# A nanobody against a Hymenobacter STAS/SEC14 domain protein

Our target is a STAS/SEC14 domain-containing protein from Hymenobacter, or possibly one domain of it. The site we are looking at spans a helical stretch, adjoining loops and a strand.

Here is the target: MPDSIDRSLLDLQYRPDLHILTARWLRDASLPELQQAHRALQATAQAHNAFHWLMDRRRFSPNPEIAQWVAHEWLPDIARTASSHLRLASLVSPELWHLISTQPDFQEATNTALNAQQPYSVRVFMDEGEAVRWLTSS

And here is our starting binder, a nanobody: QVQLQESGGGLVQPGGSLRLSCAASGTTFSSGLLGWYRQAPGKERELVASIWDDGGAQYAESVEGRFTISRDNVKNTLYLQMNSLKPEDTAMYYCRDFSTNSWGQGTQVTVSS

Folding the sequences together gives this model.
Amino acid sequence: MPDSIDRSLLDLQYRPDLHILTARWLRDASLPELQQAHRALQATAQAHNAFHWLMDRRRFSPNPEIAQWVAHEWLPDIARTASSHLRLASLVSPELWHLISTQPDFQEATNTALNAQQPYSVRVFMDEGEAVRWLTSS
Amino acid sequence: QVQLQESGGGLVQPGGSLRLSCAASGTTFSSGLLGWYRQAPGKERELVASIWDDGGAQYAESVEGRFTISRDNVKNTLYLQMNSLKPEDTAMYYCRDFSTNSWGQGTQVTVSS
Repeated sequence: MPDSIDRSLLDLQYRPDLHILTARWLRDASLPELQQAHRALQATAQAHNAFHWLMDRRRFSPNPEIAQWVAHEWLPDIARTASSHLRLASLVSPELWHLISTQPDFQEATNTALNAQQPYSVRVFMDEGEAVRWLTSS
Repeated sequence: QVQLQESGGGLVQPGGSLRLSCAASGTTFSSGLLGWYRQAPGKERELVASIWDDGGAQYAESVEGRFTISRDNVKNTLYLQMNSLKPEDTAMYYCRDFSTNSWGQGTQVTVSS
């Protein structure tokens, strides 16, 4: 069993009624801490056989290093080992969406994660209800 | 390689309408997110509207209710219907395929009385 997740950083909850893993990011952290939390999230998803994730990043201010690692290492690794297609709904503030869609330091990672040819699907939402509807649609 | 071409810009009076088009050549648009950006002189480029392949759309507050983004996946074309145009809508408009990080060269919209 993996070690417990630092709950001051990440609140992770599986919703069996919806078959959704909900990950709420609560503060900024160092790169190693963020990487460890992402790996714990991945391990929890594997334990629940969960392929539809709500990633609440409305309180999160990422740096480019974690964005690059997520796009080029973490998401591809999940897809390589997943038995079903991952859907990741990224719930963001308008300010975060502006940052990751516009600033040069983030654009390449954002474009990679949103590329429709990926073996996973990432979408961005500012409304949680819309995110959940997408995760529960066929 | 995707190449994007905007058209439909022009000079229009306040309150008028324009329909912008963006065609992809070489390959089709990705099945991911497409969008329209605009850039007025001396300002940063801003996202105006975006749309997923299933029709889910988002709009900047400044254009909501006046602009409508749509896509025709068969014709491989992205549209922006702009109604009730205001002088502050004057800008170069660019289409973007987020998945390929492809941009068009832009089409000018000028709204003047």

Numbering runs sequentially along each chain and follows no antibody scheme. Every structure and outcome here is computed rather than measured, with effects drawn from comparing predicted interfaces.

At the start, the binder's Leu33, Leu47 and Phe98 gather around target Trp97. In CDR2, Trp52 lies against target Arg123, with which Asp53 and Asp54 form salt bridges. In CDR3, Arg96 and Asn101 hydrogen-bond to target Asn111, Arg96 also reaches the backbone of target Ser101, and Ser99 rests on target Asn115. Each variant is made from the best design so far, which we call the baseline.

## CDR3 along the target's asparagines

Were the binder to take on Asn101→Lys, the predicted result would be a loss of binding. The asparagine both rests against target Asn111 and hydrogen-bonds to it. With lysine there is no reliable pose, so we can only suspect that a long, charged chain is a poor substitute in this pairing of amides.

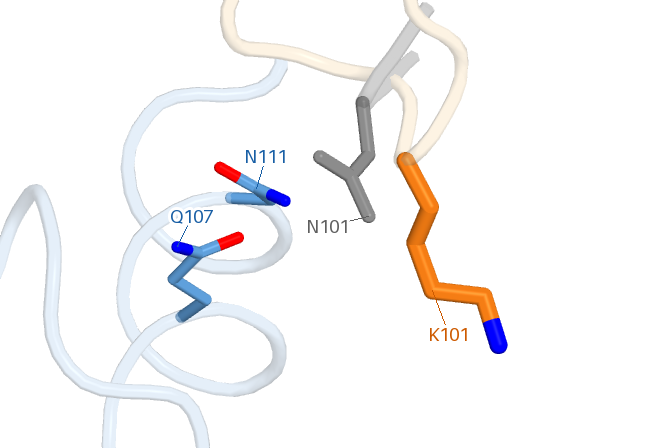
Asn101→Lys is laid onto the earlier pose, with the old side chain in gray, the new one in orange, and target Gln107 and Asn111 in blue. Throughout, dashed lines are the polar contacts of just the one model drawn; only those that persist from model to model count as bonds in the text.

With Ser99→Asp, the binder is predicted to hold the target far more tightly. Aspartate keeps the contact with target Asn115 and adds a hydrogen bond to the backbone of target Ala116, plausibly because a carboxylate accepts so readily from a backbone NH. In the framework, Glu44 gains a hydrogen bond to target Gln103 and Glu61 settles against target Pro94, while binder Asn101 loses its packing on target Asn111. This becomes our baseline.

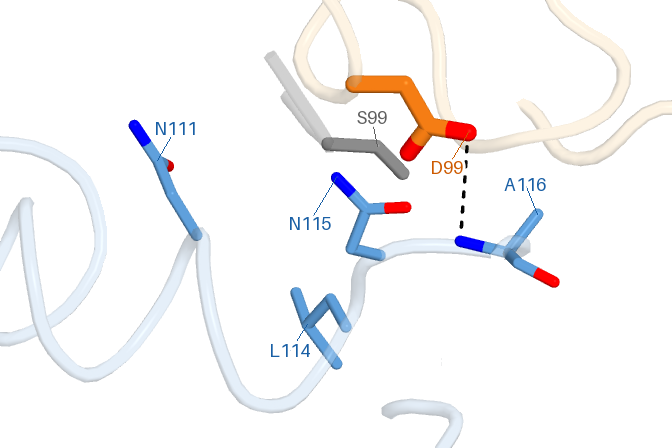
Ser99→Asp is shown with target Asn111, Leu114, Asn115 and Ala116.

Consider Asp99→Asn. Relative to the baseline, predicted affinity drops sharply. Asparagine still lies against target Asn115, but the bond to target Ala116 goes, as does binder Glu61's contact with target Pro94. The two side chains are nearly the same shape, which suggests that the charged carboxylate is what matters.

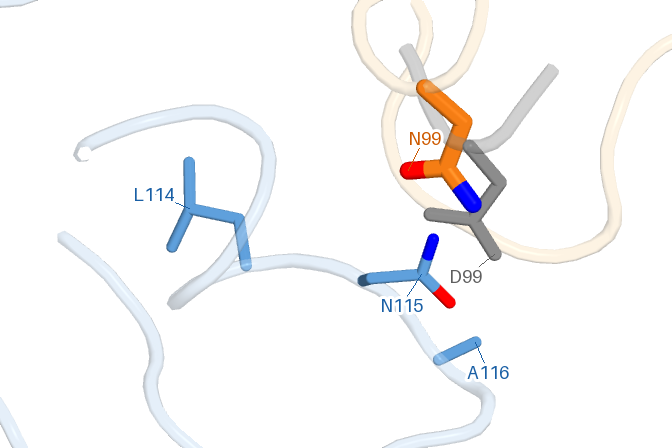
Asp99→Asn is shown with target Leu114, Asn115 and Ala116.

## CDR1 and CDR2, from target Trp97 to Arg123

If CDR1 took on Leu33→Val, we would expect a large loss of binding. Leucine reaches target Trp97, whereas the shorter valine only grazes target Leu114. Binder Ser50, Trp52 and Phe98 gain contacts with target Trp97, Val124 and Ser101 respectively, but framework Glu44 and Glu61 lose theirs. Leucine's reach may help set how the whole nanobody sits.

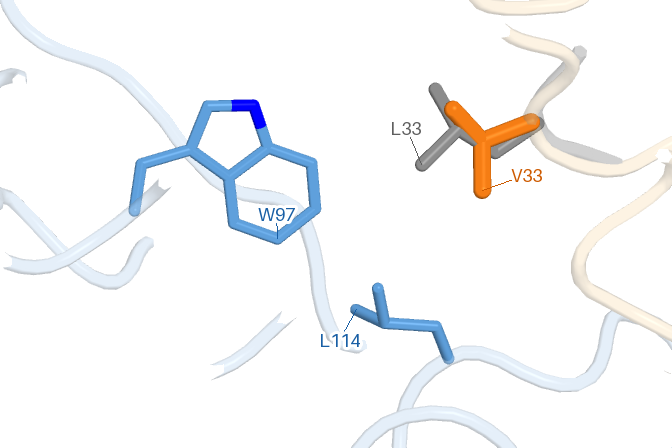
Leu33→Val appears beside target Trp97 and Leu114.

With Gly32→Ser next door, the modelled binding is much weaker. Glycine only brushes target Ala116, and the serine variant cannot be placed with confidence. Perhaps there is no room for a side chain, or the loop needs a backbone shape that glycine allows.

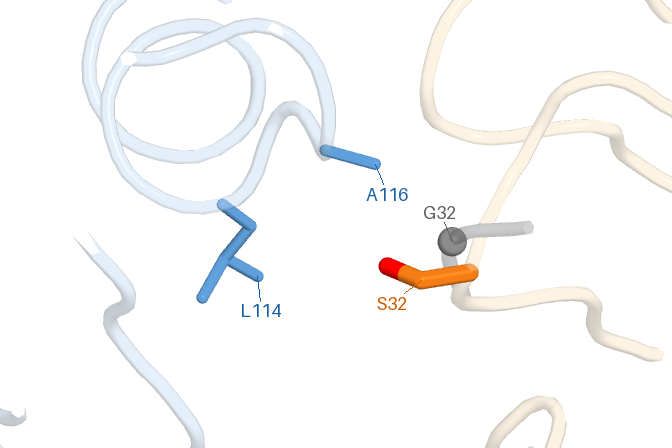
Gly32→Ser appears beside target Leu114 and Ala116.

Now take Gly32→Pro. Predicted affinity again falls steeply. The light touch on target Ala116 gives way to an uncertain pose. Proline adds bulk and restricts the backbone, so both explanations remain open, and glycine stays.

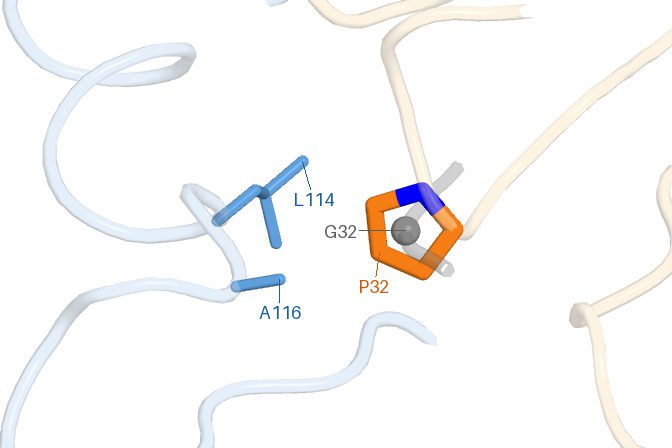
Gly32→Pro appears beside target Leu114 and Ala116.

Were CDR2 to carry Ser50→Ile, the computed result would be a large loss of binding. Serine sits at the edge of target Trp97, and isoleucine merely skims that ring and target Val124. Framework Glu44 and Glu61 lose their contacts, so the branched chain may shift the binder without adding useful packing.

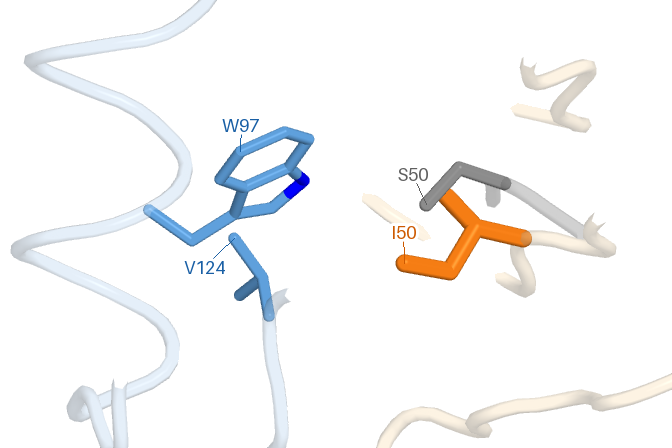
Ser50→Ile is drawn with target Trp97 and Val124.

With Asp53→Trp, the binder is expected to bind far less tightly. Aspartate forms a salt bridge with target Arg123, and the tryptophan variant has no dependable pose. A bulky, neutral ring probably cannot replace that charge pairing, even with binder Asp54 still present.

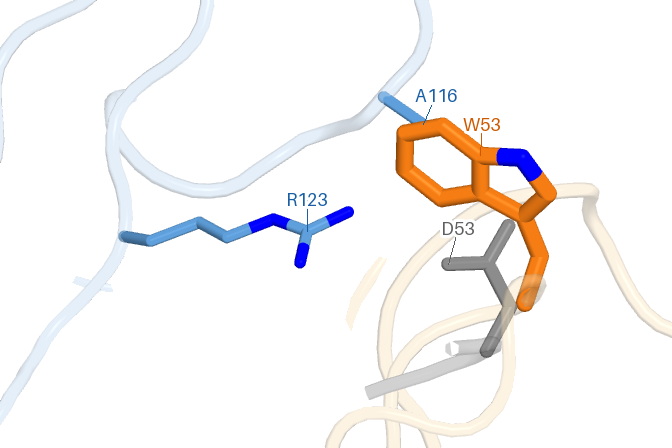
Asp53→Trp is drawn with target Ala116 and Arg123.

## Around target Asn111 and Ala116

Consider Asn101→Leu, back in CDR3. Predicted affinity is greatly lowered. In this baseline the asparagine makes only slight contact with target Asn111, yet leucine, like lysine before it, leaves the pose unresolved. A small polar residue may suit this spot, or the shape of the loop itself.

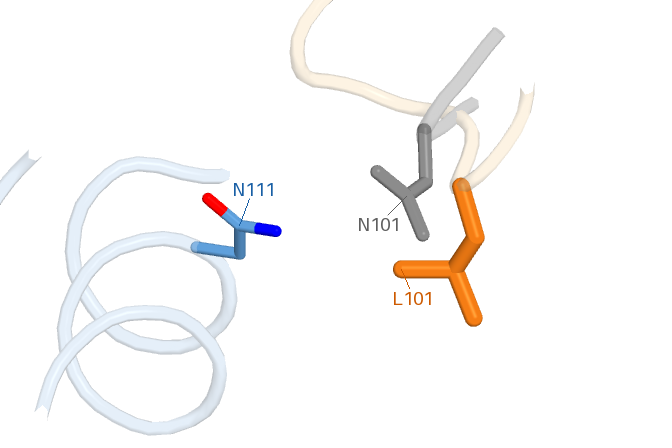
Asn101→Leu is laid onto the earlier pose beside target Asn111.

If we made Phe98→Leu, the predicted result would be much weaker binding. The ring, which began against target Trp97, only grazes target Asn111 in this baseline, and the leucine variant cannot be reliably placed. The contacts don't explain so large a loss, though the ring might support CDR3 from within.

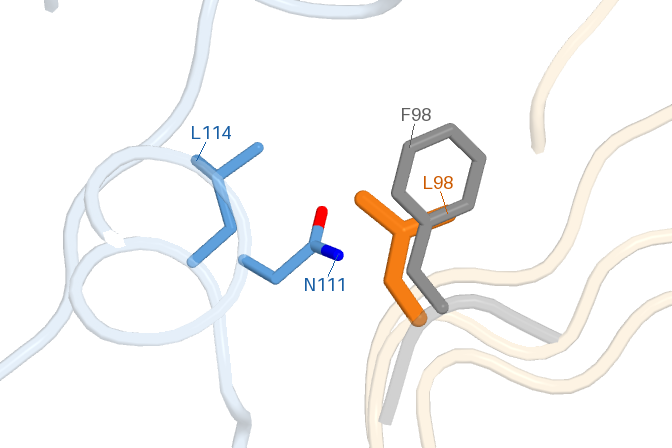
Phe98→Leu is shown with target Asn111 and Leu114.

With Ser31→Phe in CDR1, the binder is modelled as binding less tightly. Either side chain just brushes target Ala116, so the ring adds no real packing, while framework Glu44 and Glu61 lose their partners. The extra bulk may tilt the binder.

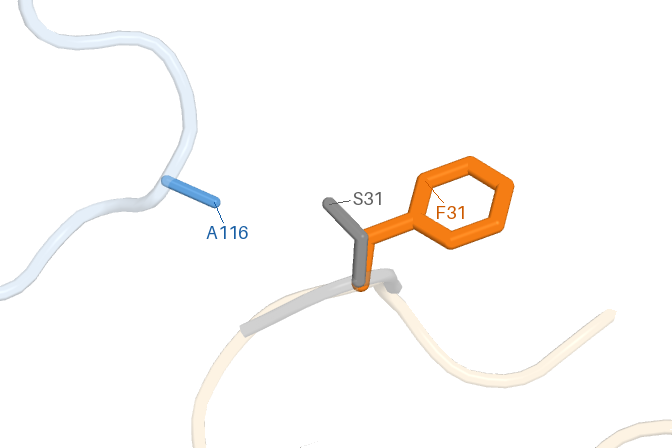
Ser31→Phe is shown with target Ala116.

Look at Arg96→Tyr in CDR3. Relative to the baseline, predicted affinity is raised. Both residues hydrogen-bond to target Asn111, so the contacts alone don't account for the gain. Tyrosine may offer that bond from a less flexible side chain, with no charge to bury. We carry Tyr96 forward.

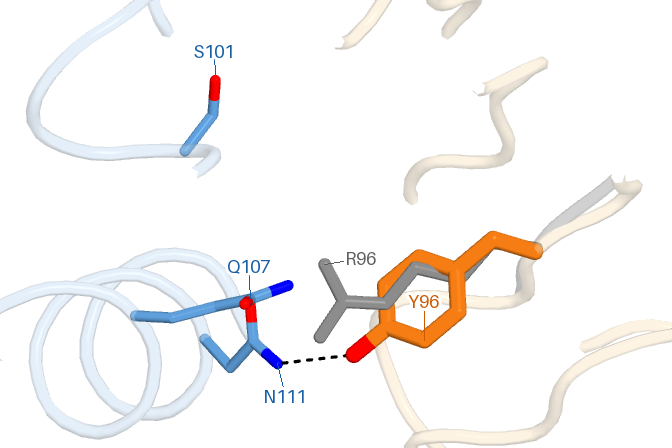
Arg96→Tyr is shown with target Ser101, Gln107 and Asn111.

## The target's strand, its neighboring loop and the periphery

Were the binder to take on Tyr59→Val in CDR2, we would expect essentially no change in binding. Tyrosine only skims target Met126, and valine has no lasting contact, although framework Tyr37 now meets target Thr102. The ring at binder position 59 seems to contribute little, and the baseline stays as it is.

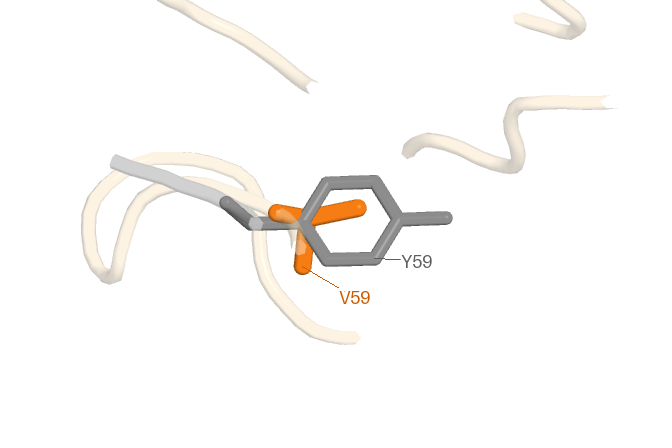
Tyr59→Val is shown with no target residue close enough to draw.

With Asp99→Gly, predicted binding is far weaker. In this baseline, aspartate lies against target Asn115, bonds to it through its own backbone, and bonds to the backbone of target Ala116. Glycine retains only a faint touch on Asn115, and binder Trp52 comes away from target Leu114. As with serine and asparagine, the missing carboxylate is the likely problem.

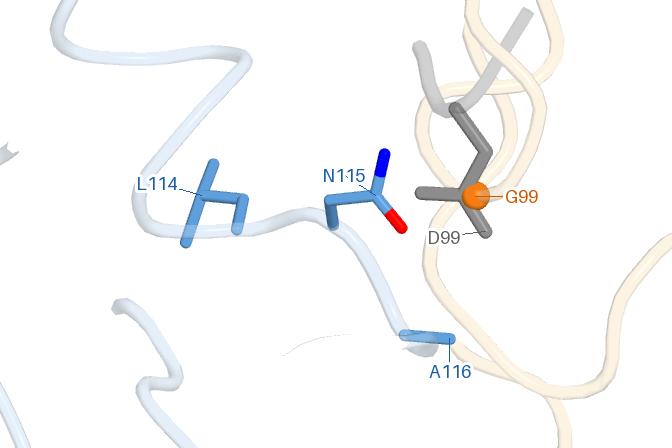
Asp99→Gly appears with target Leu114, Asn115 and Ala116.

Consider Ser50→Arg. Computed affinity falls a long way. Serine lightly touches target Trp97, while arginine yields no trustworthy pose. Taken with isoleucine, this suggests that space here is too tight for a larger residue, whether greasy or charged.

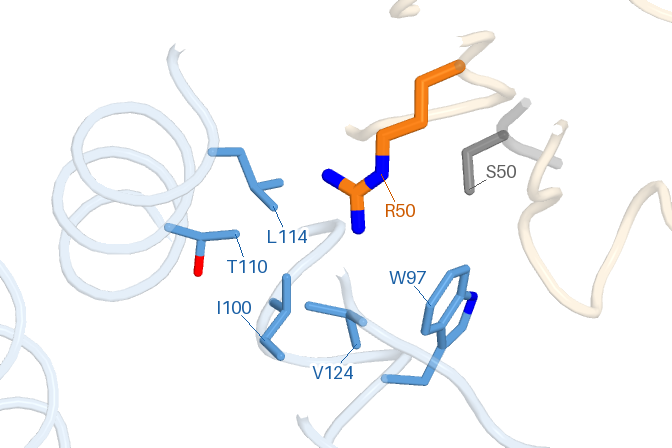
Ser50→Arg appears with target Trp97, Ile100, Thr110, Leu114 and Val124.

If CDR2 took on Gln58→Leu, the predicted result would be an improvement in binding. Glutamine rests on target Met126, whereas leucine nestles against target Trp97, Val124 and Phe125. A nonpolar side chain plausibly suits this hydrophobic patch, where helix meets strand, better than an amide does. Leu58 joins the baseline.

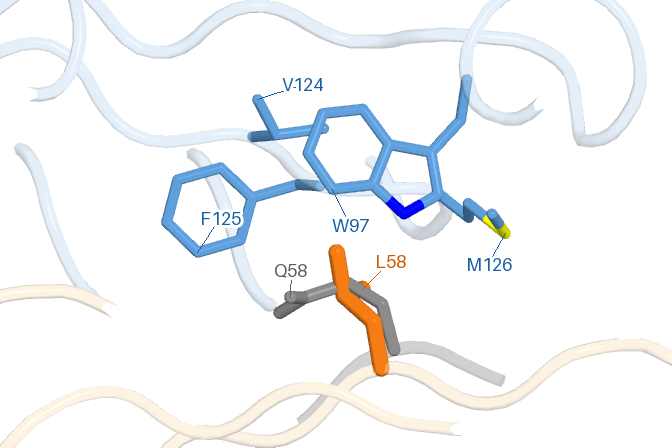
Gln58→Leu is drawn with target Trp97, Val124, Phe125 and Met126.

With Phe29→Leu in CDR1, the binder is predicted to bind more tightly. Neither residue makes steady contact with the target, so the interface offers no direct explanation. The effect may come through how the loop sits on the nanobody. We keep this edit.

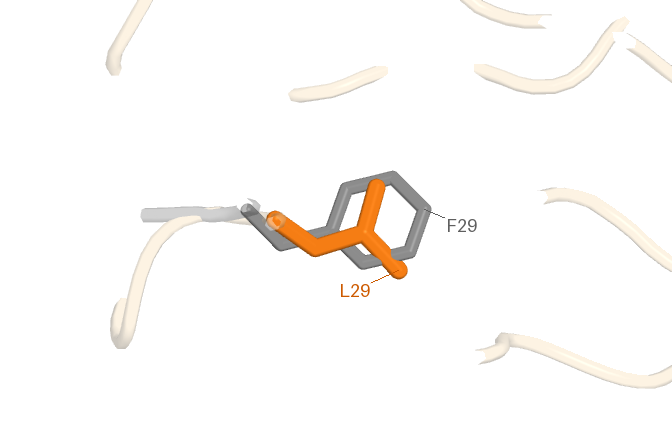
Phe29→Leu is shown with no target residue close enough to draw.

## The interface as a whole

The best design carries Phe29→Leu/Gln58→Leu/Arg96→Tyr/Ser99→Asp. It is predicted to bind far better than the start, and its interface is modelled with confidence.

Here is its sequence: QVQLQESGGGLVQPGGSLRLSCAASGTTLSSGLLGWYRQAPGKERELVASIWDDGGALYAESVEGRFTISRDNVKNTLYLQMNSLKPEDTAMYYCYDFDTNSWGQGTQVTVSS

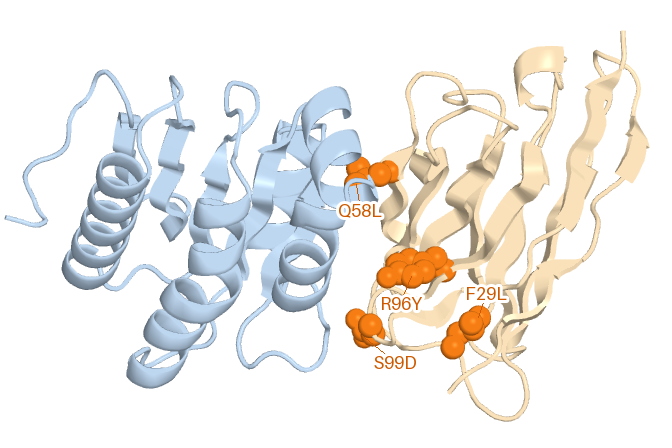
The whole final complex shows the target in pale blue, the binder in pale orange, and the side chains that differ from the start as orange spheres.

So what does this target want? The predictions favor leucines at binder positions 33, 47 and 58 around target Trp97, and aspartates at 53 and 54 facing target Arg123, with binder Trp52 alongside. Of these, positions 47, 52 and 54 rest on contacts alone, since no variant changes them. In CDR3, the predictions strongly favor aspartate at 99 against target Asn115 and Ala116, and prefer tyrosine to arginine at 96 beside target Asn111. Framework Tyr37, Glu44 and Glu61 extend the interface to target Ser101, Gln103 and Pro94, although Glu61 sits near the like charge of target Glu95.

The predictions argue against shortening binder Leu33, removing the charge at 53 or 99, or enlarging the small residues at 31, 32 and 50. They also favor keeping binder Phe98 and Asn101 and placing leucine at 29, even though these residues touch the target little or not at all.